# Side chains at the interface of a CtsR minibinder

The target was CtsR, a transcriptional regulator from Clostridium. The site occupied by the starting design, a helical minibinder of 91 residues, spanned an N-terminal patch of the target and a helical surface further along its chain. All structures and effects on binding described here came from computation, not measurement.

Target sequence: MRLSDIIEEFLKEMIAENNENELEIQRNELANHFSCAPSQINYVLTTRFTTDKGYYIESRRGGGGCIRIRKVEYHESEKSPFINSIIDRIKNSITYDAGCKIVDGLLDMNLLTAREGAIIKACINDRTLLYAADRRNEIRAEILKSTLIVLLV

Starting binder sequence: PTPAEIEARFQRLKKQVNEGKISALGAKMDFHYVVRMAATKEARDRIFAEFHQVIDKNMGSDDRKIRSDAFSLLYFHSRFAAKVKAEDAAQ

Predicted structure:
Amino acid sequence: MRLSDIIEEFLKEMIAENNENELEIQRNELANHFSCAPSQINYVLTTRFTTDKGYYIESRRGGGGCIRIRKVEYHESEKSPFINSIIDRIKNSITYDAGCKIVDGLLDMNLLTAREGAIIKACINDRTLLYAADRRNEIRAEILKSTLIVLLV
Amino acid sequence: PTPAEIEARFQRLKKQVNEGKISALGAKMDFHYVVRMAATKEARDRIFAEFHQVIDKNMGSDDRKIRSDAFSLLYFHSRFAAKVKAEDAAQ
């Protein structure tokens, strides 16, 4: 792949990942990471992120090359690979602490609402599963996987 | 860049992520770059697998910031891995 294609792909993926379809980043940061001149970043921005392709770019004066790229029309990226990775991590047994870490991670990504997270944590709580005895961690894993599939798929 | 330079950059990235010395955005950027500049499918497959191990470890961290970054990295990694796998299969 040409470097310009790599830069374009990365920026588009980051915009698609953002809940507000927006990326704010410094031009120098991009140039440093891609080991290229700032002029190559400008070339990619002006040729690949045009308004006719649904992108708006703002440059902040006095911001040291800070740019903001926004997609007007958003098409969600496929989430199946991420969801599958989460399901694989849960496997067939999980502790309450590990389950809460997963719920918190999804909350931090805004993939669950606070209400959804609270409901799941209540469902998998040790107190809720008190009578599951030695199968508590297995039942917790099944509940967590089932609820996440409903909410994220 | 040479294969040796790409490998050195990838090992540095892993260390920075393990030490919490790189932002999630910076880590995604470096990861994307090293995958795309890797010369062979075997190198890409290894980079994906090794970086997943780092992410997986950090998803279990007691530090919420480290966990949050790890979930963000997993989201990027899993989608990017699926894309590259599809591209490699088409060749």

Binder helix 2 lay across the N-terminal patch, which included target I6, F10, M14 and H33. Binder helix 4 touched that patch too, but ran mainly along target F82, I86, I102 and M109, a hydrophobic stretch bordered by the charged K101, D104 and D108. Each design was compared with the parent, meaning the best binder up to that point, and every mutation was in the binder.

## 1. L25R

The first mutation replaced L25, a helix 2 leucine that rested against target F10, M14 and I25, with arginine. According to the predictions, L25R left binding about the same, and the starting design remained the parent.

The arginine gave up those hydrophobic contacts and formed a hydrogen bond to the backbone of target E24. The gain may have offset the loss, or the position may have contributed little to begin with.

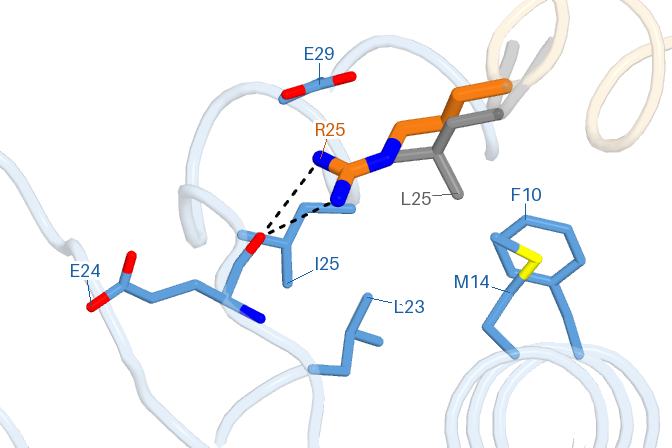
The L25R mutation near target F10, M14, E24 and I25, with the old side chain in gray, the new one in orange and target residues in blue. The close-ups each come from a single predicted structure, whose polar contacts are dashed; a bond that most other predictions lack is treated as absent in the text.

## 2. M29Q

Binder M29, also in helix 2, sat among target F10, I25, E29, L30, H33 and F34. With glutamine in its place, recognition of the target was expected to improve greatly, and the M29Q design became the parent.

Q29 touched less of the target, keeping only F10 and H33, but it added a hydrogen bond to H33. Glutamine is about as long as methionine and ends in a polar amide. It probably suited this spot because it could lie along an aromatic ring while pairing with the histidine.

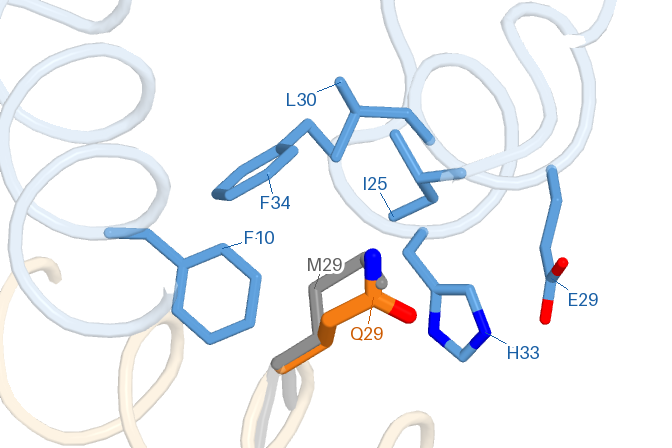
The M29Q mutation with target F10, I25, E29, L30, H33 and F34.

## 3. L74I

In helix 4, binder L74 leaned on target F82 and S85. Its exchange for isoleucine was predicted to be strongly unfavorable for binding, and the parent was kept.

I74 still met F82 but no longer reached S85. Isoleucine has the same atoms as leucine, but it branches next to the backbone, which changes its reach and suits a helix less well. The size of the penalty suggested that shape mattered here as well as hydrophobicity.

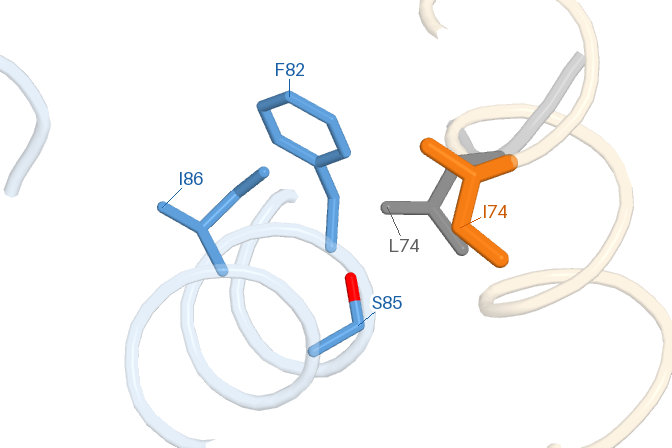
The L74I mutation with target F82, S85 and I86.

## 4. S78F

Binder S78, one helical turn further on, touched target P81 and made a hydrogen bond to the backbone of F82. In the model, S78F appeared detrimental to binding, so it was not carried forward.

The phenylalanine contacted P81 and S85 but could not supply the hydrogen bond. Binder L74 lost touch with target S85, and binder A82 with P81, although binder R79 gained a hydrogen bond to the backbone of target E13. The bulky ring seemed to have displaced its neighbours at a spot where a small hydroxyl had fitted closely.

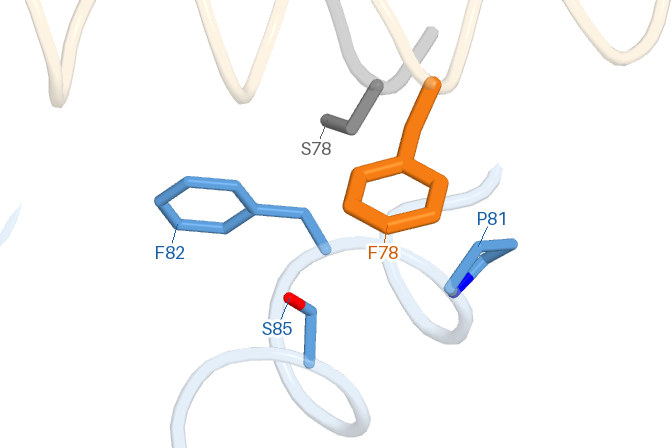
The S78F mutation with target P81, F82 and S85.

## 5. Y75H

Binder Y75 in helix 4 lay against target E17, K79, F82 and M109. The calculations indicated that Y75H severely compromised binding, and the parent stood.

Histidine retained F82 and M109 but lost E17 and K79. The hydrogen bond between binder D30 and target H33 also disappeared. A smaller, more polar ring probably filled the space less well than tyrosine, and the change in helix 2 suggested that the effect spread beyond the mutated position.

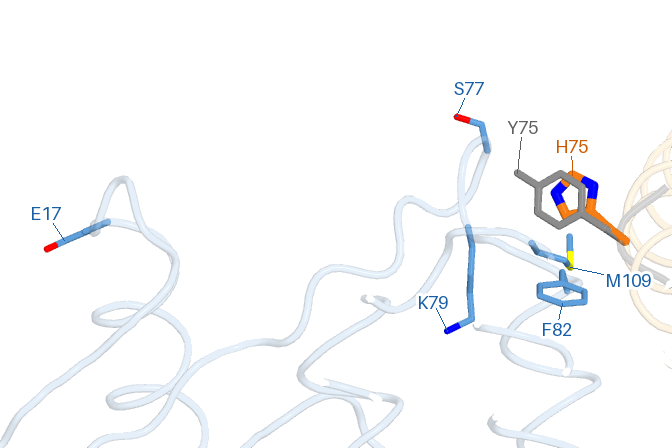
The Y75H mutation with target E17, K79, F82 and M109.

## 6. Y75R

The same tyrosine, which spanned from target E17 to the hydrophobic F82 and M109, was next changed to arginine. Recognition of the target was predicted to deteriorate sharply, and tyrosine was retained.

R75 still touched F82 and M109. It formed a salt bridge with E17 and hydrogen bonds to the E17 backbone and to N19, and binder F76 also picked up contacts with E17. Against these gains, the contact with target K79 and the bond from binder D30 to target H33 were lost. The new polar interactions apparently could not replace a broad aromatic ring.

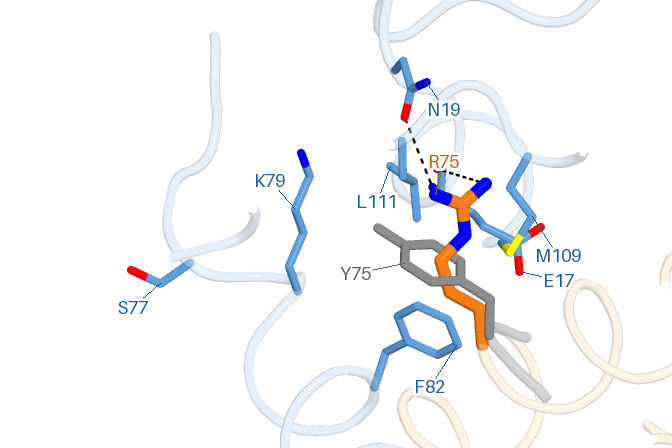
The Y75R mutation with target E17, N19, K79, F82 and M109.

## 7. H32F

Binder H32 in helix 2 nestled against target I6, E9 and F10 and was hydrogen-bonded to E9. Phenylalanine at this position was computed to be unfavorable for binding, and the mutation was dropped.

F32 touched the same residues without the hydrogen bond. The likely cost was placing a nonpolar ring beside the E9 carboxylate while removing one of its partners.

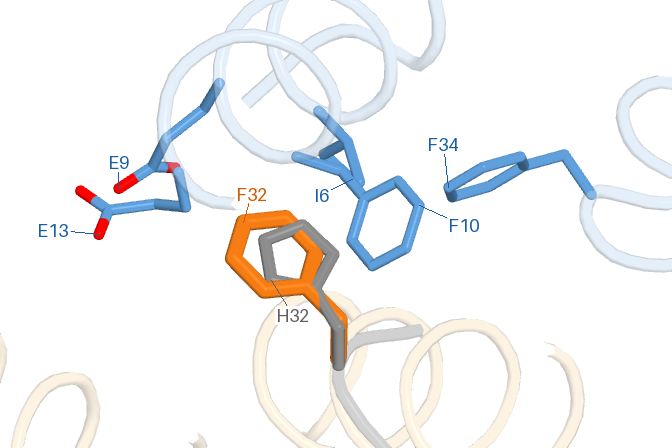
The H32F mutation with target I6, E9 and F10.

## 8. Y75K

Lysine was then substituted for binder Y75, the ring that contacted target E17, K79, F82 and M109. Y75K appeared highly detrimental to predicted binding, leaving the parent unchanged.

The complex could not be modelled with confidence, so no new contacts could be assigned. Together with the histidine and arginine results, this suggested that position 75 needed a large, mostly nonpolar ring against F82 and M109.

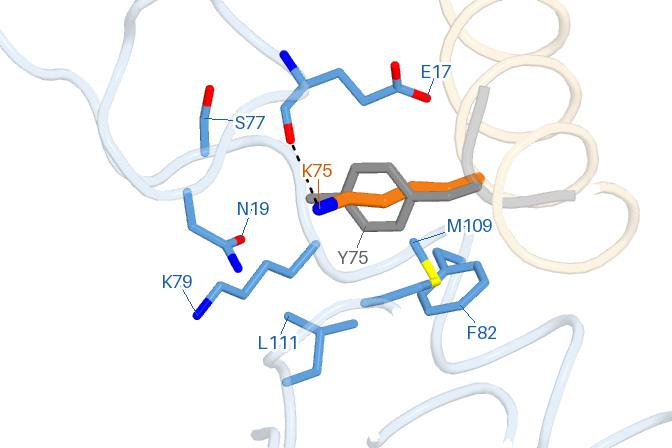
The Y75K mutation with target E17, K79, F82 and M109.

## 9. Q29A

The parent's Q29, which touched target F10 and H33 and formed a hydrogen bond to H33, was shortened to alanine. By the predictions, Q29A weakened binding greatly, and glutamine stayed.

A29 remained in contact with F10 and H33, but the hydrogen bond was gone. Both the larger methionine and the smaller alanine had now fared far worse than glutamine. This pointed to the amide, rather than simple relief of crowding, as the source of its advantage.

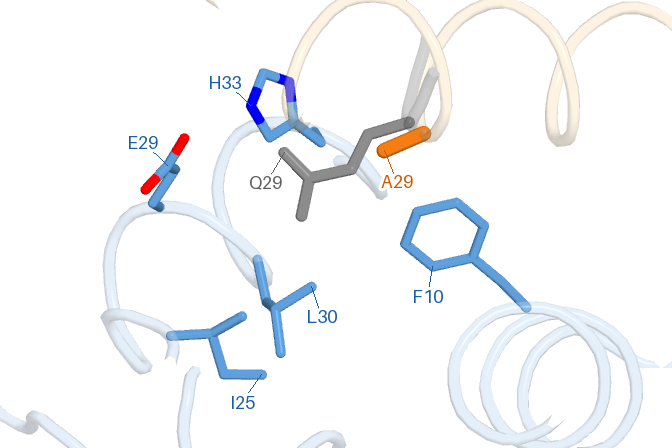
The Q29A mutation with target F10 and H33.

## 10. L74V

Binder L74, the leucine lying against target F82 and S85, was changed to valine. Recognition of the target was expected to fall steeply, so the parent was kept.

No reliable binding arrangement emerged. Valine branches next to the backbone like isoleucine and is smaller still, so it plausibly also failed to cover the surface that leucine reached.

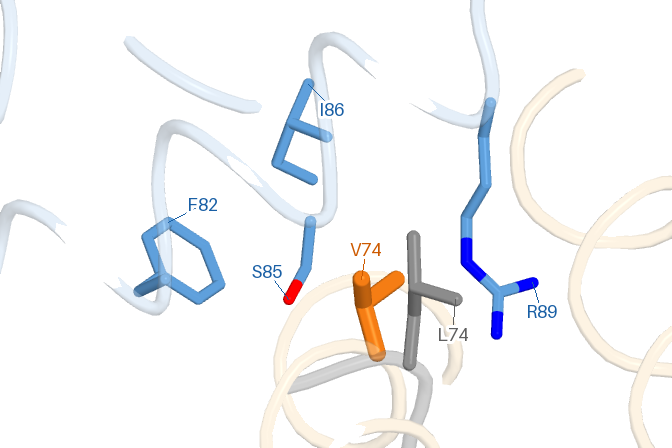
The L74V mutation with target F82, S85 and I86.

## 11. S68E

Binder S68 in helix 4 sat directly against target D108. S68E was modelled as very unfavorable for binding and was not adopted.

The glutamate brought its negative charge close to that of D108. Repulsion between the carboxylates was the likely cause, perhaps worsened by the extra bulk.

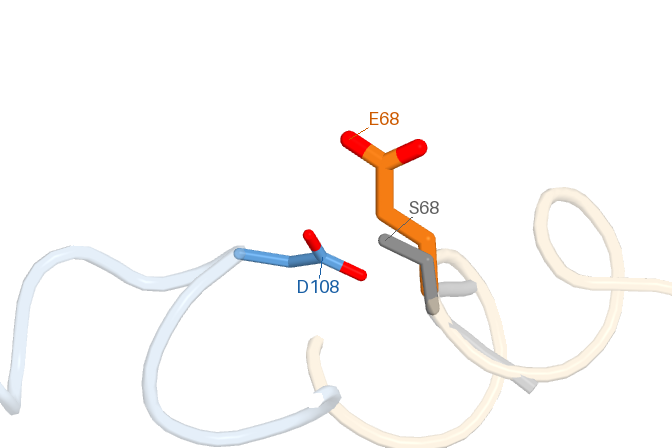
The S68E mutation with target D108.

## 12. L74R

Arginine was also tried in place of binder L74, beside target F82 and S85. In the computed comparison, L74R appeared severely detrimental to binding, and leucine was retained.

The model could not place this binder on the target with confidence. A long, charged side chain was presumably a poor match for the surface around F82. With the isoleucine and valine results, it suggested that position 74 depended on both the shape and the nonpolar character of leucine.

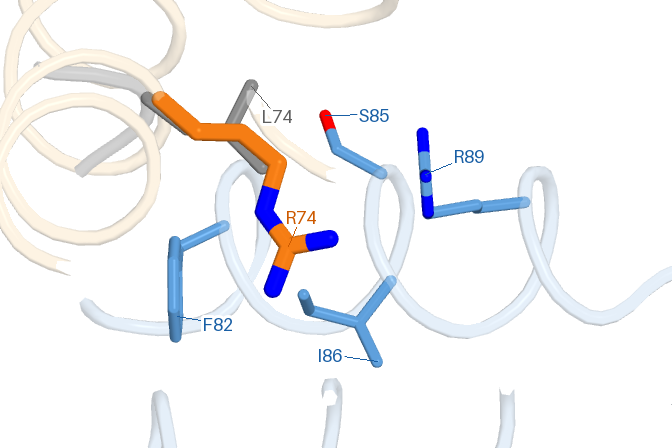
The L74R variant laid onto the parent's pose, with target F82, S85, I86 and R89.

## 13. F80L

Binder F80 in helix 4 only grazed target E9. The predictions suggested that F80L was roughly neutral, and the parent kept its phenylalanine.

L80 made no consistent contact with the target. The position probably tolerated the change because it lay at the margin of the interface and remained hydrophobic.

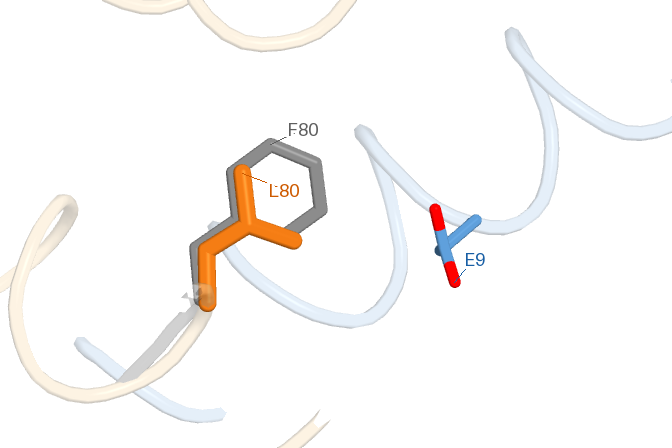
The F80L mutation with target E9.

## 14. R67E

Binder R67 in helix 4 ran alongside target K101 and formed a salt bridge with D104. With its charge reversed by R67E, recognition of the target was predicted to decline drastically, and the mutation was set aside.

There was no trustworthy model of the complex to inspect. Glutamate might in principle have paired with K101, but it removed the partner of D104 and added negative charge near that aspartate, which probably mattered more.

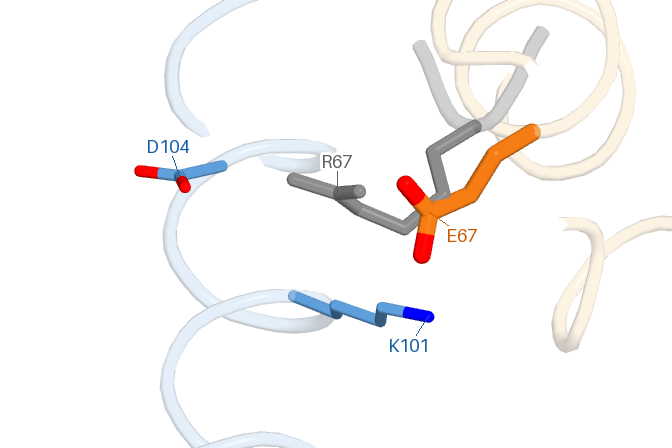
The R67E mutation with target K101 and D104.

## 15. F76Y

Binder F76 in helix 4 rested on target F10 and M14. F76Y, which added a hydroxyl to the ring, was predicted to be favorable for binding, and this design became the parent.

Y76 lay against target D52 instead of F10 and M14. Binder R79 gained a salt bridge with target E78, while binder K28 lost its contacts with target F10, M14 and E17. The more polar ring may have preferred the surroundings of an aspartate, but no hydrogen bond from Y76 was seen. With the interface rearranged this much, the local contacts did not fully explain the gain.

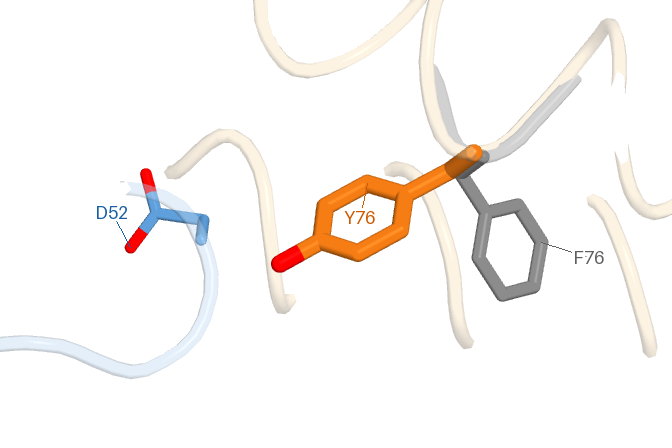
The F76Y mutation with target D52, shown with the earlier binder laid onto the variant's pose.

## The best design

The best design carried M29Q and F76Y. It was predicted to bind far better than the starting design, and its interface was modelled with confidence.

Final binder sequence: PTPAEIEARFQRLKKQVNEGKISALGAKQDFHYVVRMAATKEARDRIFAEFHQVIDKNMGSDDRKIRSDAFSLLYYHSRFAAKVKAEDAAQ

Its contacts came from helix 3, helix 4 and the loop between them. Helix 2, including Q29, no longer contacted the target. The lessons from positions 29 and 32 therefore applied to the earlier arrangement, and whether Q29 still helped was not tested.

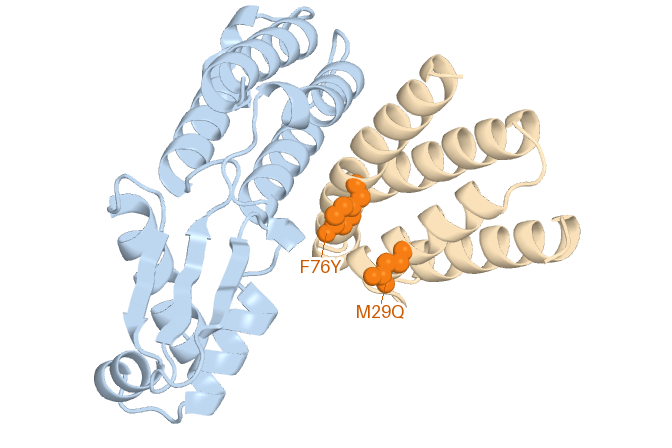
The whole final complex, with the target in pale blue, the binder in pale orange and the side chains that differ from the start as orange spheres.

## What the predictions favored against CtsR

The predictions favored a helix that presented large hydrophobic side chains to the surface around target F82, I86 and M109. Binder L74 covered F82, S85 and I86, and Y75 met target Y74, F82 and M109. Neither had tolerated the replacements tried. Binder F71, never mutated, contacted I86, I102, G105 and M109. Beside this core, a small serine was preferred at binder position 78, bonded to the backbone of target F82, and tyrosine at position 76, next to target D52.

Complementary polar groups surrounded the core. Binder D56 paired with target R89, D62 with K101, R64 with D108 and R79 with E78, while S72 formed a hydrogen bond to D52, though these pairings were not tested individually. Arginine was preferred over glutamate at binder position 67, even if its salt bridge with D104 was absent from the final model. Where helix 2 met the N-terminal patch, the models favored hydrogen-bonding side chains at positions 29 and 32, facing target H33 and E9.

The changes to avoid, according to the predictions, were isoleucine, valine or arginine at binder position 74, a smaller ring or a positive side chain at 75, a bulky ring at 78, and acidic residues at 67 or 68, near target D104 and D108.